Student: The target is RsbW, a serine/threonine-protein kinase from Pseudonocardia. Where does the minibinder sit on it?

Tutor: Against a strand running from Trp24 to Pro29 and a helix spanning Trp33 to Trp45, with Glu87 nearby. All structures and binding outcomes here come from a structure prediction model, not from measurement.

Student: The target sequence is MFEQTGSPPGPPGPRDGTMPGTAWGIRVPGEAWTVGLVRGALRVWLGTVGWADGHTDDIVTATVEALIHALQHAHPTRIEGGPLWLEAGVVASPGSRHVEIALRPGGATSADELPAPVRDLTAAVDVHPTDGPAWDSHVLLRSHPNP

The starting binder is QLLFLSAEDIEKIMSEAFKVLNRREDKAEIPVDGYTVKIRQRGGDVEVTISHGDERLVFEFWRV

The predicted pose of the binder on its target:
Amino acid sequence: MFEQTGSPPGPPGPRDGTMPGTAWGIRVPGEAWTVGLVRGALRVWLGTVGWADGHTDDIVTATVEALIHALQHAHPTRIEGGPLWLEAGVVASPGSRHVEIALRPGGATSADELPAPVRDLTAAVDVHPTDGPAWDSHVLLRSHPNP
Amino acid sequence: QLLFLSAEDIEKIMSEAFKVLNRREDKAEIPVDGYTVKIRQRGGDVEVTISHGDERLVFEFWRV
């Protein structure tokens, strides 16, 4: 399979109904400073797509909490954290839009292991295991719909 | 030493990174007080390097 971007594969990005020009990815080292970076990237991006402020706060907080969890629990044998991949996009439905976020490695085996804000501030949270170690999972978040 | 960037500076950097990604510009250099920020497009990916003294942070950014 050939990738259009040439980037290494992270978790599958948002698909089906993704609005043109709204899907992107970032690869960061697994270090604490990346939390502010990812928060800033999400806020800038959601501002450019016109996401409402309160809804922006919810999906950004949920994503940051999932990222903090991943920083704490992924790559447990490394003295330094390993890389994290995040992909994000806007998916259109009739009369509404929602955000999809994919994060890998998730550092969790189920949604129940994630901090409560991840579940409480989103419409759906899914955690998919891989063939690798338990911490190497895909965490998928879906925002509540927004006009 | 540790790099410390304000939320405002991070958003400025990420705003420029998205512009490079979306507009397919080759590169940009952003003045941020005390830091050198270079944004460079490489084959559809965007590489961002943030430097202060001997420290540098690098991350990758792409369109899906």
């Amino acid at each position: 399979m050939f990738e259009q971007t040439g980037s290494p594969p992270g978790p599958p990005g948002p698909r089906d109904g993704t609005m043109p020009g709204t899907a992107w990815g970032i690869r960061v080292p697994g270090e604490a400073w990346t939390v502010g970076l990812v928060r800033g990237a999400l806020r800038v991006w959601l501002g450019t797509v016109g996401w409402a402020d309160g809804h922006t706060d919810d999906i950004v907080t949920a994503t940051v909490e999932a990222l903090i969890h991943a920083l704490q629990h992924a790559h447990p044998t490394r003295i330094e954290g390993g890389p994290l991949w995040l992909e994000a996009g806007v998916v259109a439905s009739p009369g509404s839009r929602h955000v999809e976020i994919a994060l890998r490695p998730g550092g969790a085996t189920s949604a129940d292991e994630l901090p409560a804000p991840v579940r409480d501030l989103t419409a759906a949270v899914d955690v998919h295991p891989t063939d690798g170690p338990a911490w190497d999972s895909h965490v998928l978040l879906r925002s509540h719909p927004n006009p | 030493q540790l790099l410390f960037l304000s939320a405002e500076d991070i958003e400025k950097i990420m705003s420029e990174a998205f512009k490079v990604l979306n507009r397919r510009e080759d590169k940009a250099e952003i003045p941020v007080d005390g830091y050198t920020v270079k944004i460079r497009q490489r084959g559809g990916d965007v590489e961002v390097t943030i430097s202060h003294g001997d420290e540098r942070l690098v991350f990758e950014f792409w369109r899906v």

Each step mutates the incumbent, the best design so far. What does I10V do? Ile10, in the binder's first helix, rests on target Gly36 and Leu37.

Tutor: Predicted binding hardly changes, so the incumbent stays. Valine, one carbon shorter, keeps Leu37 but loses Gly36, a contact that seems dispensable.

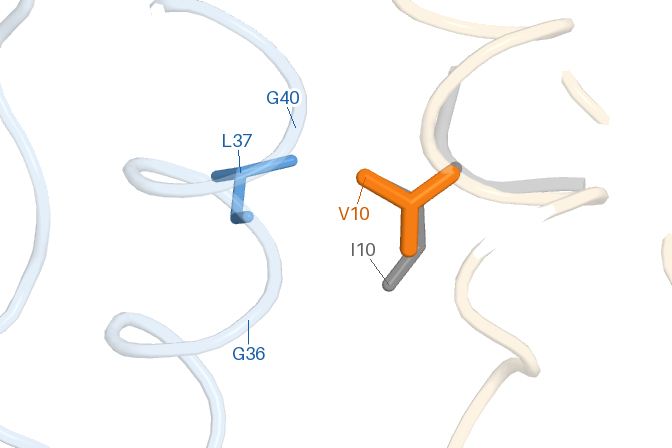
I10V beside target Gly36, Leu37 and Gly40, with the old side chain gray, the new one orange and target residues blue. Here and below, any dashes link polar atoms that lie close in one sampled model; the text follows the consensus of the predictions, so the two can differ.

Student: And R63K? This loop arginine only grazes target Gly21, Ala23 and Trp24.

Tutor: It is computed to be neutral, and Arg63 stays. Lysine keeps the charge and the same glancing contacts, though binder Met14 loses target Leu37.

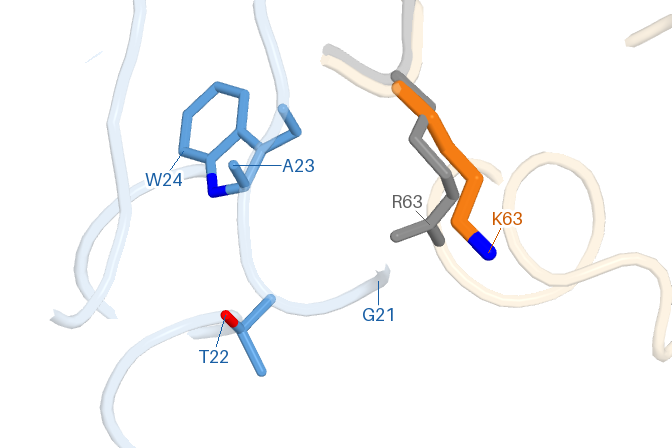
R63K near target Gly21, Thr22, Ala23 and Trp24.

Student: What about F59N? Phe59, on the binder's fourth strand, lies against target Ile26, Trp33 and Leu37.

Tutor: That is predicted to diminish binding sharply, and is dropped. No reliable pose emerges, so the new contacts are unknown. A small polar amide probably cannot replace a ring in this hydrophobic patch.

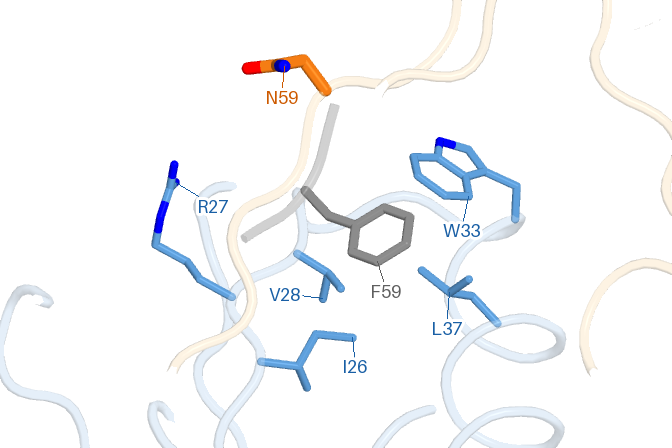
F59N laid onto the earlier design's pose, with target Ile26, Arg27, Val28, Trp33 and Leu37.

Student: Would F59K, a longer side chain at the same patch, fare differently?

Tutor: It too is computed to be strongly unfavorable, again without a trustworthy pose. Both replacements remove the ring and bring a polar group into greasy surroundings, which likely explains both losses. Phe59 remains.

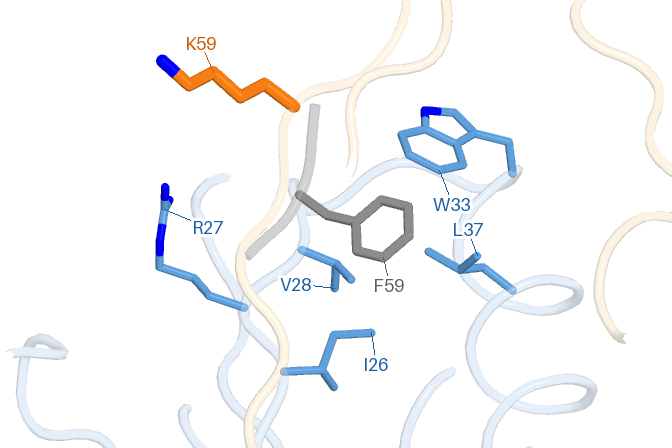
F59K laid onto the earlier design's pose, with target Ile26, Arg27, Val28, Trp33 and Leu37.

Student: Take V64I. The binder's terminal valine touches target Ala23, Trp24 and Glu87, with a backbone hydrogen bond to Ala23.

Tutor: The prediction is essentially level, so valine stays. Isoleucine preserves those contacts, while binder Trp62 loses its hydrogen bond to target Glu87 at no evident net cost.

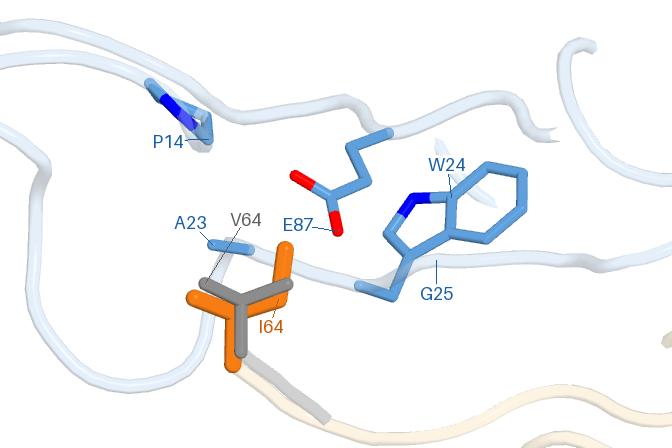
V64I among target Pro14, Ala23, Trp24, Gly25 and Glu87.

Student: How does F61Y fare? Phe61, also on the fourth strand, meets target Trp24 and Ile26.

Tutor: A large drop in binding is predicted, so it is discarded. Tyrosine holds Ile26 but loses Trp24. Its hydroxyl may be hard to accommodate in this nonpolar spot, displacing the ring.

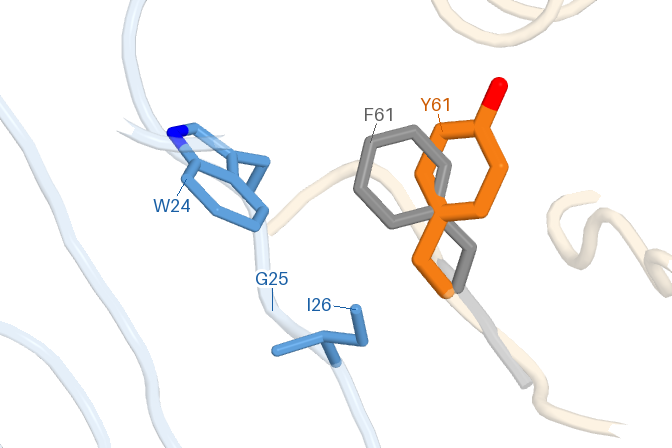
F61Y beside target Trp24, Gly25 and Ile26.

Student: What of L57K? Leu57, earlier on that strand, leans on target Trp33.

Tutor: This mutation is predicted to boost binding, and the variant becomes the incumbent. Lysine still lies on Trp33 and adds a salt bridge to target Glu31, while binder Leu3 also reaches Trp33. Lysine plausibly suits this spot because its carbon chain covers the ring while its charged tip reaches the acid.

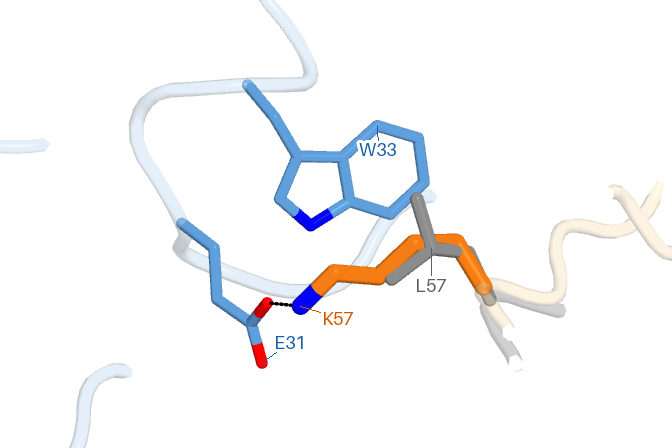
L57K with target Glu31 and Trp33.

Student: With Lys57 in place, what happens to F61Y, at the ring touching target Trp24 and Ile26?

Tutor: It is computed to be plainly unfavorable, so Phe61 stays. This time tyrosine keeps Trp24 but loses Ile26, and binder Phe18 loses Trp24. In both backgrounds, the hydroxyl seems to stop the ring from engaging both partners.

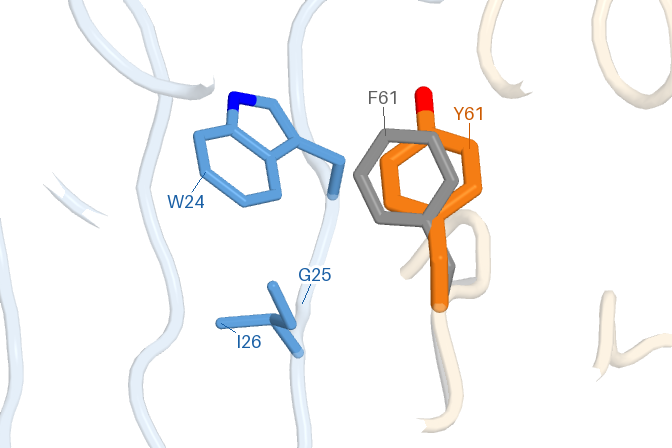
F61Y in the Lys57 background, beside target Trp24, Gly25 and Ile26.

Student: And L3I, at the binder's loop leucine that now touches target Trp33?

Tutor: No real change in binding is predicted, and Leu3 stays. Isoleucine touches Trp33 too, suggesting that either branching pattern serves.

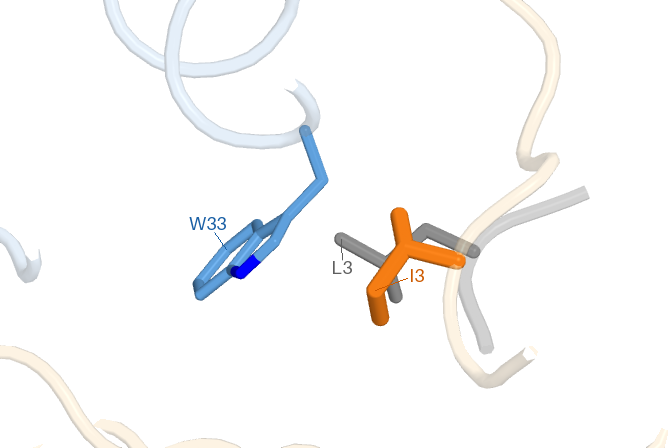
L3I next to target Trp33.

Student: Consider E60D. Binder Glu60 meets target Arg27 through a backbone hydrogen bond, a salt bridge and side-chain packing.

Tutor: The computed result is a tie, so glutamate remains. The shorter aspartate keeps the hydrogen bond and salt bridge but loses the packing, and binder Phe61 loses target Trp24. The retained polar links may be what matters at position 60.

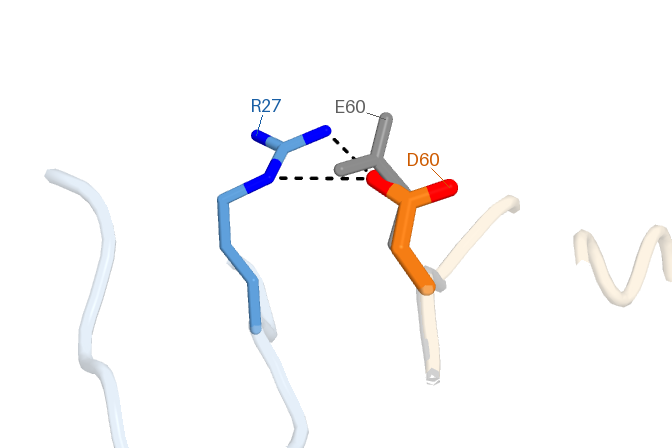
E60D facing target Arg27.

Student: What does W62H do? Binder Trp62 covers target Gly25, Ile26, Arg27 and Trp85, and hydrogen-bonds to Glu87 and, backbone to backbone, to Gly25.

Tutor: It is computed to be favorable and joins Lys57 in the incumbent. Histidine keeps both hydrogen bonds and still touches Gly25 and Ile26, but gives up Arg27 and Trp85. Binder Met14 gains target Val44, and binder Phe61 gains target Ala41. Meanwhile, binder Phe59 loses target Trp33, binder Glu60 stops packing against target Arg27, and binder Val64 loses its backbone bond to target Ala23. The smaller ring may let the binder settle toward the target helix, though these mixed changes don't establish a cause.

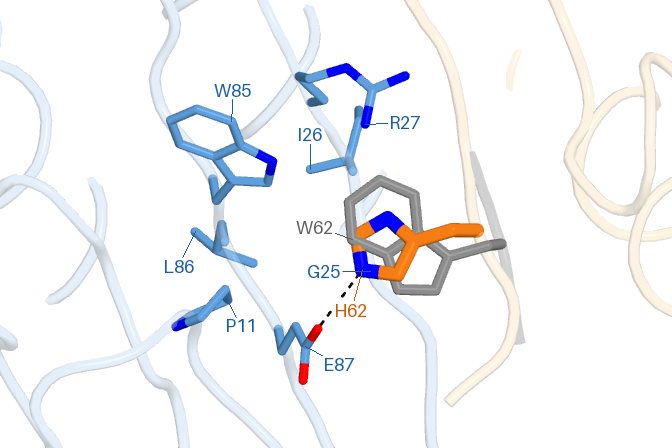
W62H among target Pro11, Gly25, Ile26, Arg27, Trp85, Leu86 and Glu87.

Student: How about S15A? Ser15, on the binder's helix, only brushes target Val44.

Tutor: Predicted binding holds steady, and the incumbent stands. Alanine brushes Val44 just as lightly, so the hydroxyl appears to contribute little.

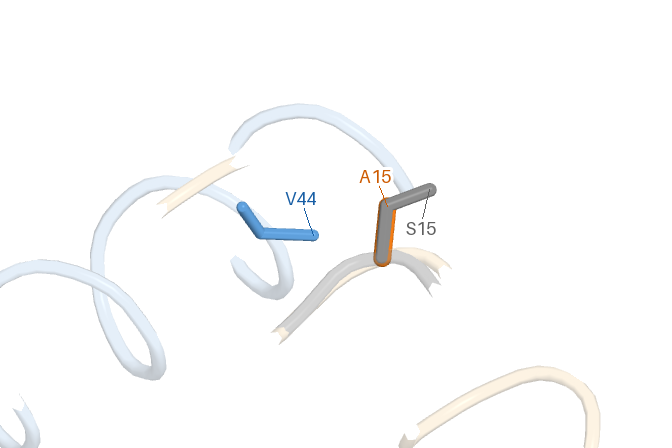
S15A near target Val44.

Student: And K38T? Lys38, on the binder's second strand, has no lasting contact with the target.

Tutor: The swap is computed to be neutral and is not kept. Threonine makes no stable contact either, presumably because this position lies outside the interface.

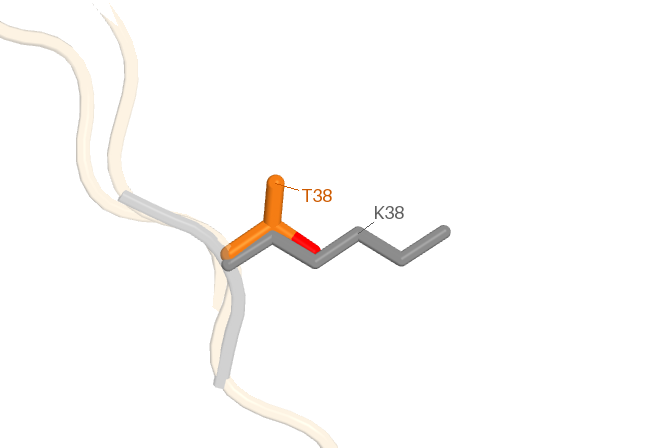
K38T, with no target residue close enough to be drawn.

Student: What about V58S? This fourth-strand valine makes only fleeting contact with target Pro29 and Trp33.

Tutor: Binding is predicted to stay much the same, so Val58 remains. Serine is equally peripheral, which probably explains why polarity is tolerated here. Binder His62 picks up target Pro11, to no apparent benefit.

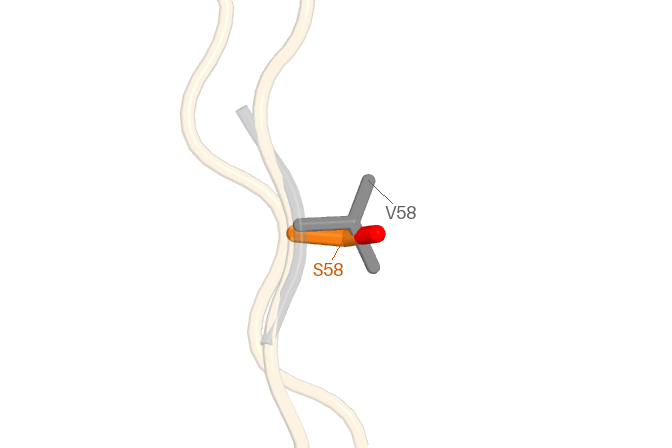
V58S, with no target residue near enough to appear.

Student: Take V64L, where the binder's valine still rests on target Ala23, Trp24 and Glu87.

Tutor: Neither a gain nor a loss is computed, and valine stays. Leucine meets the same residues, so, as with isoleucine, the extra bulk seems to add nothing.

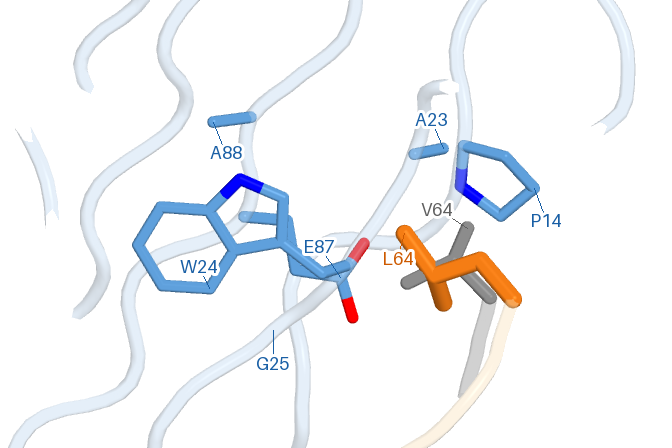
V64L among target Pro14, Ala23, Trp24, Gly25, Glu87 and Ala88.

Student: What does I10V do in this incumbent, where binder Ile10 still touches target Gly36 and Leu37?

Tutor: Again, predicted binding is about level, and Ile10 stays. Valine keeps only Leu37, which appears to be enough in both backgrounds.

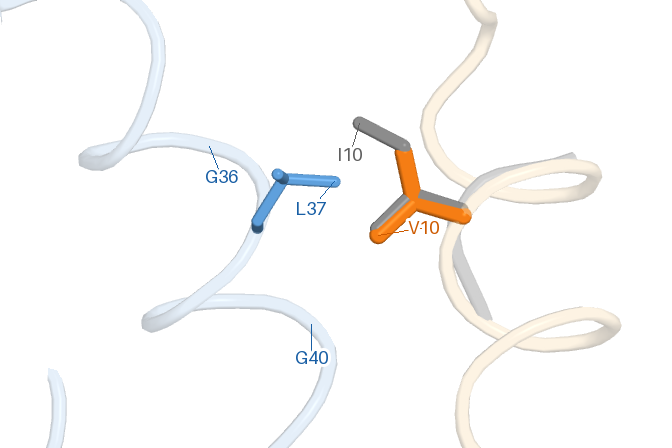
I10V in the Lys57 and His62 background, beside target Gly36, Leu37 and Gly40.

Student: Which design is best overall?

Tutor: The one carrying L57K+W62H, which has a confidently modelled interface and is predicted to bind better than the start. Its sequence is QLLFLSAEDIEKIMSEAFKVLNRREDKAEIPVDGYTVKIRQRGGDVEVTISHGDERKVFEFHRV

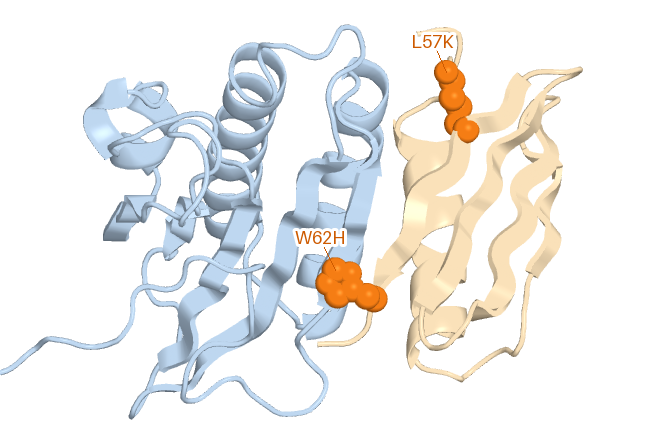
The final complex, with the target pale blue, the binder pale orange and the side chains changed by L57K+W62H as orange spheres.

Student: So what does this target want from a binder?

Tutor: The predictions favor a hydrophobic center with polar edges. Keep phenylalanine at binder position 59, against target Ile26, Val28 and Leu37, and at 61, against target Trp24, Ile26 and Ala41. Binder Met14 and Phe18 cover the target helix, though no mutation tests them.

At binder position 60, either acid pairs with target Arg27. At 62, histidine is preferred to tryptophan and still hydrogen-bonds to target Gly25 and Glu87. At 57, lysine is preferred to leucine beside target Trp33, although its salt bridge to Glu31 is absent from the final model. Binder positions 3, 10 and 64 accept similar aliphatic side chains. Above all, the predictions argue against polar or charged replacements for Phe59, and against even an added hydroxyl on Phe61.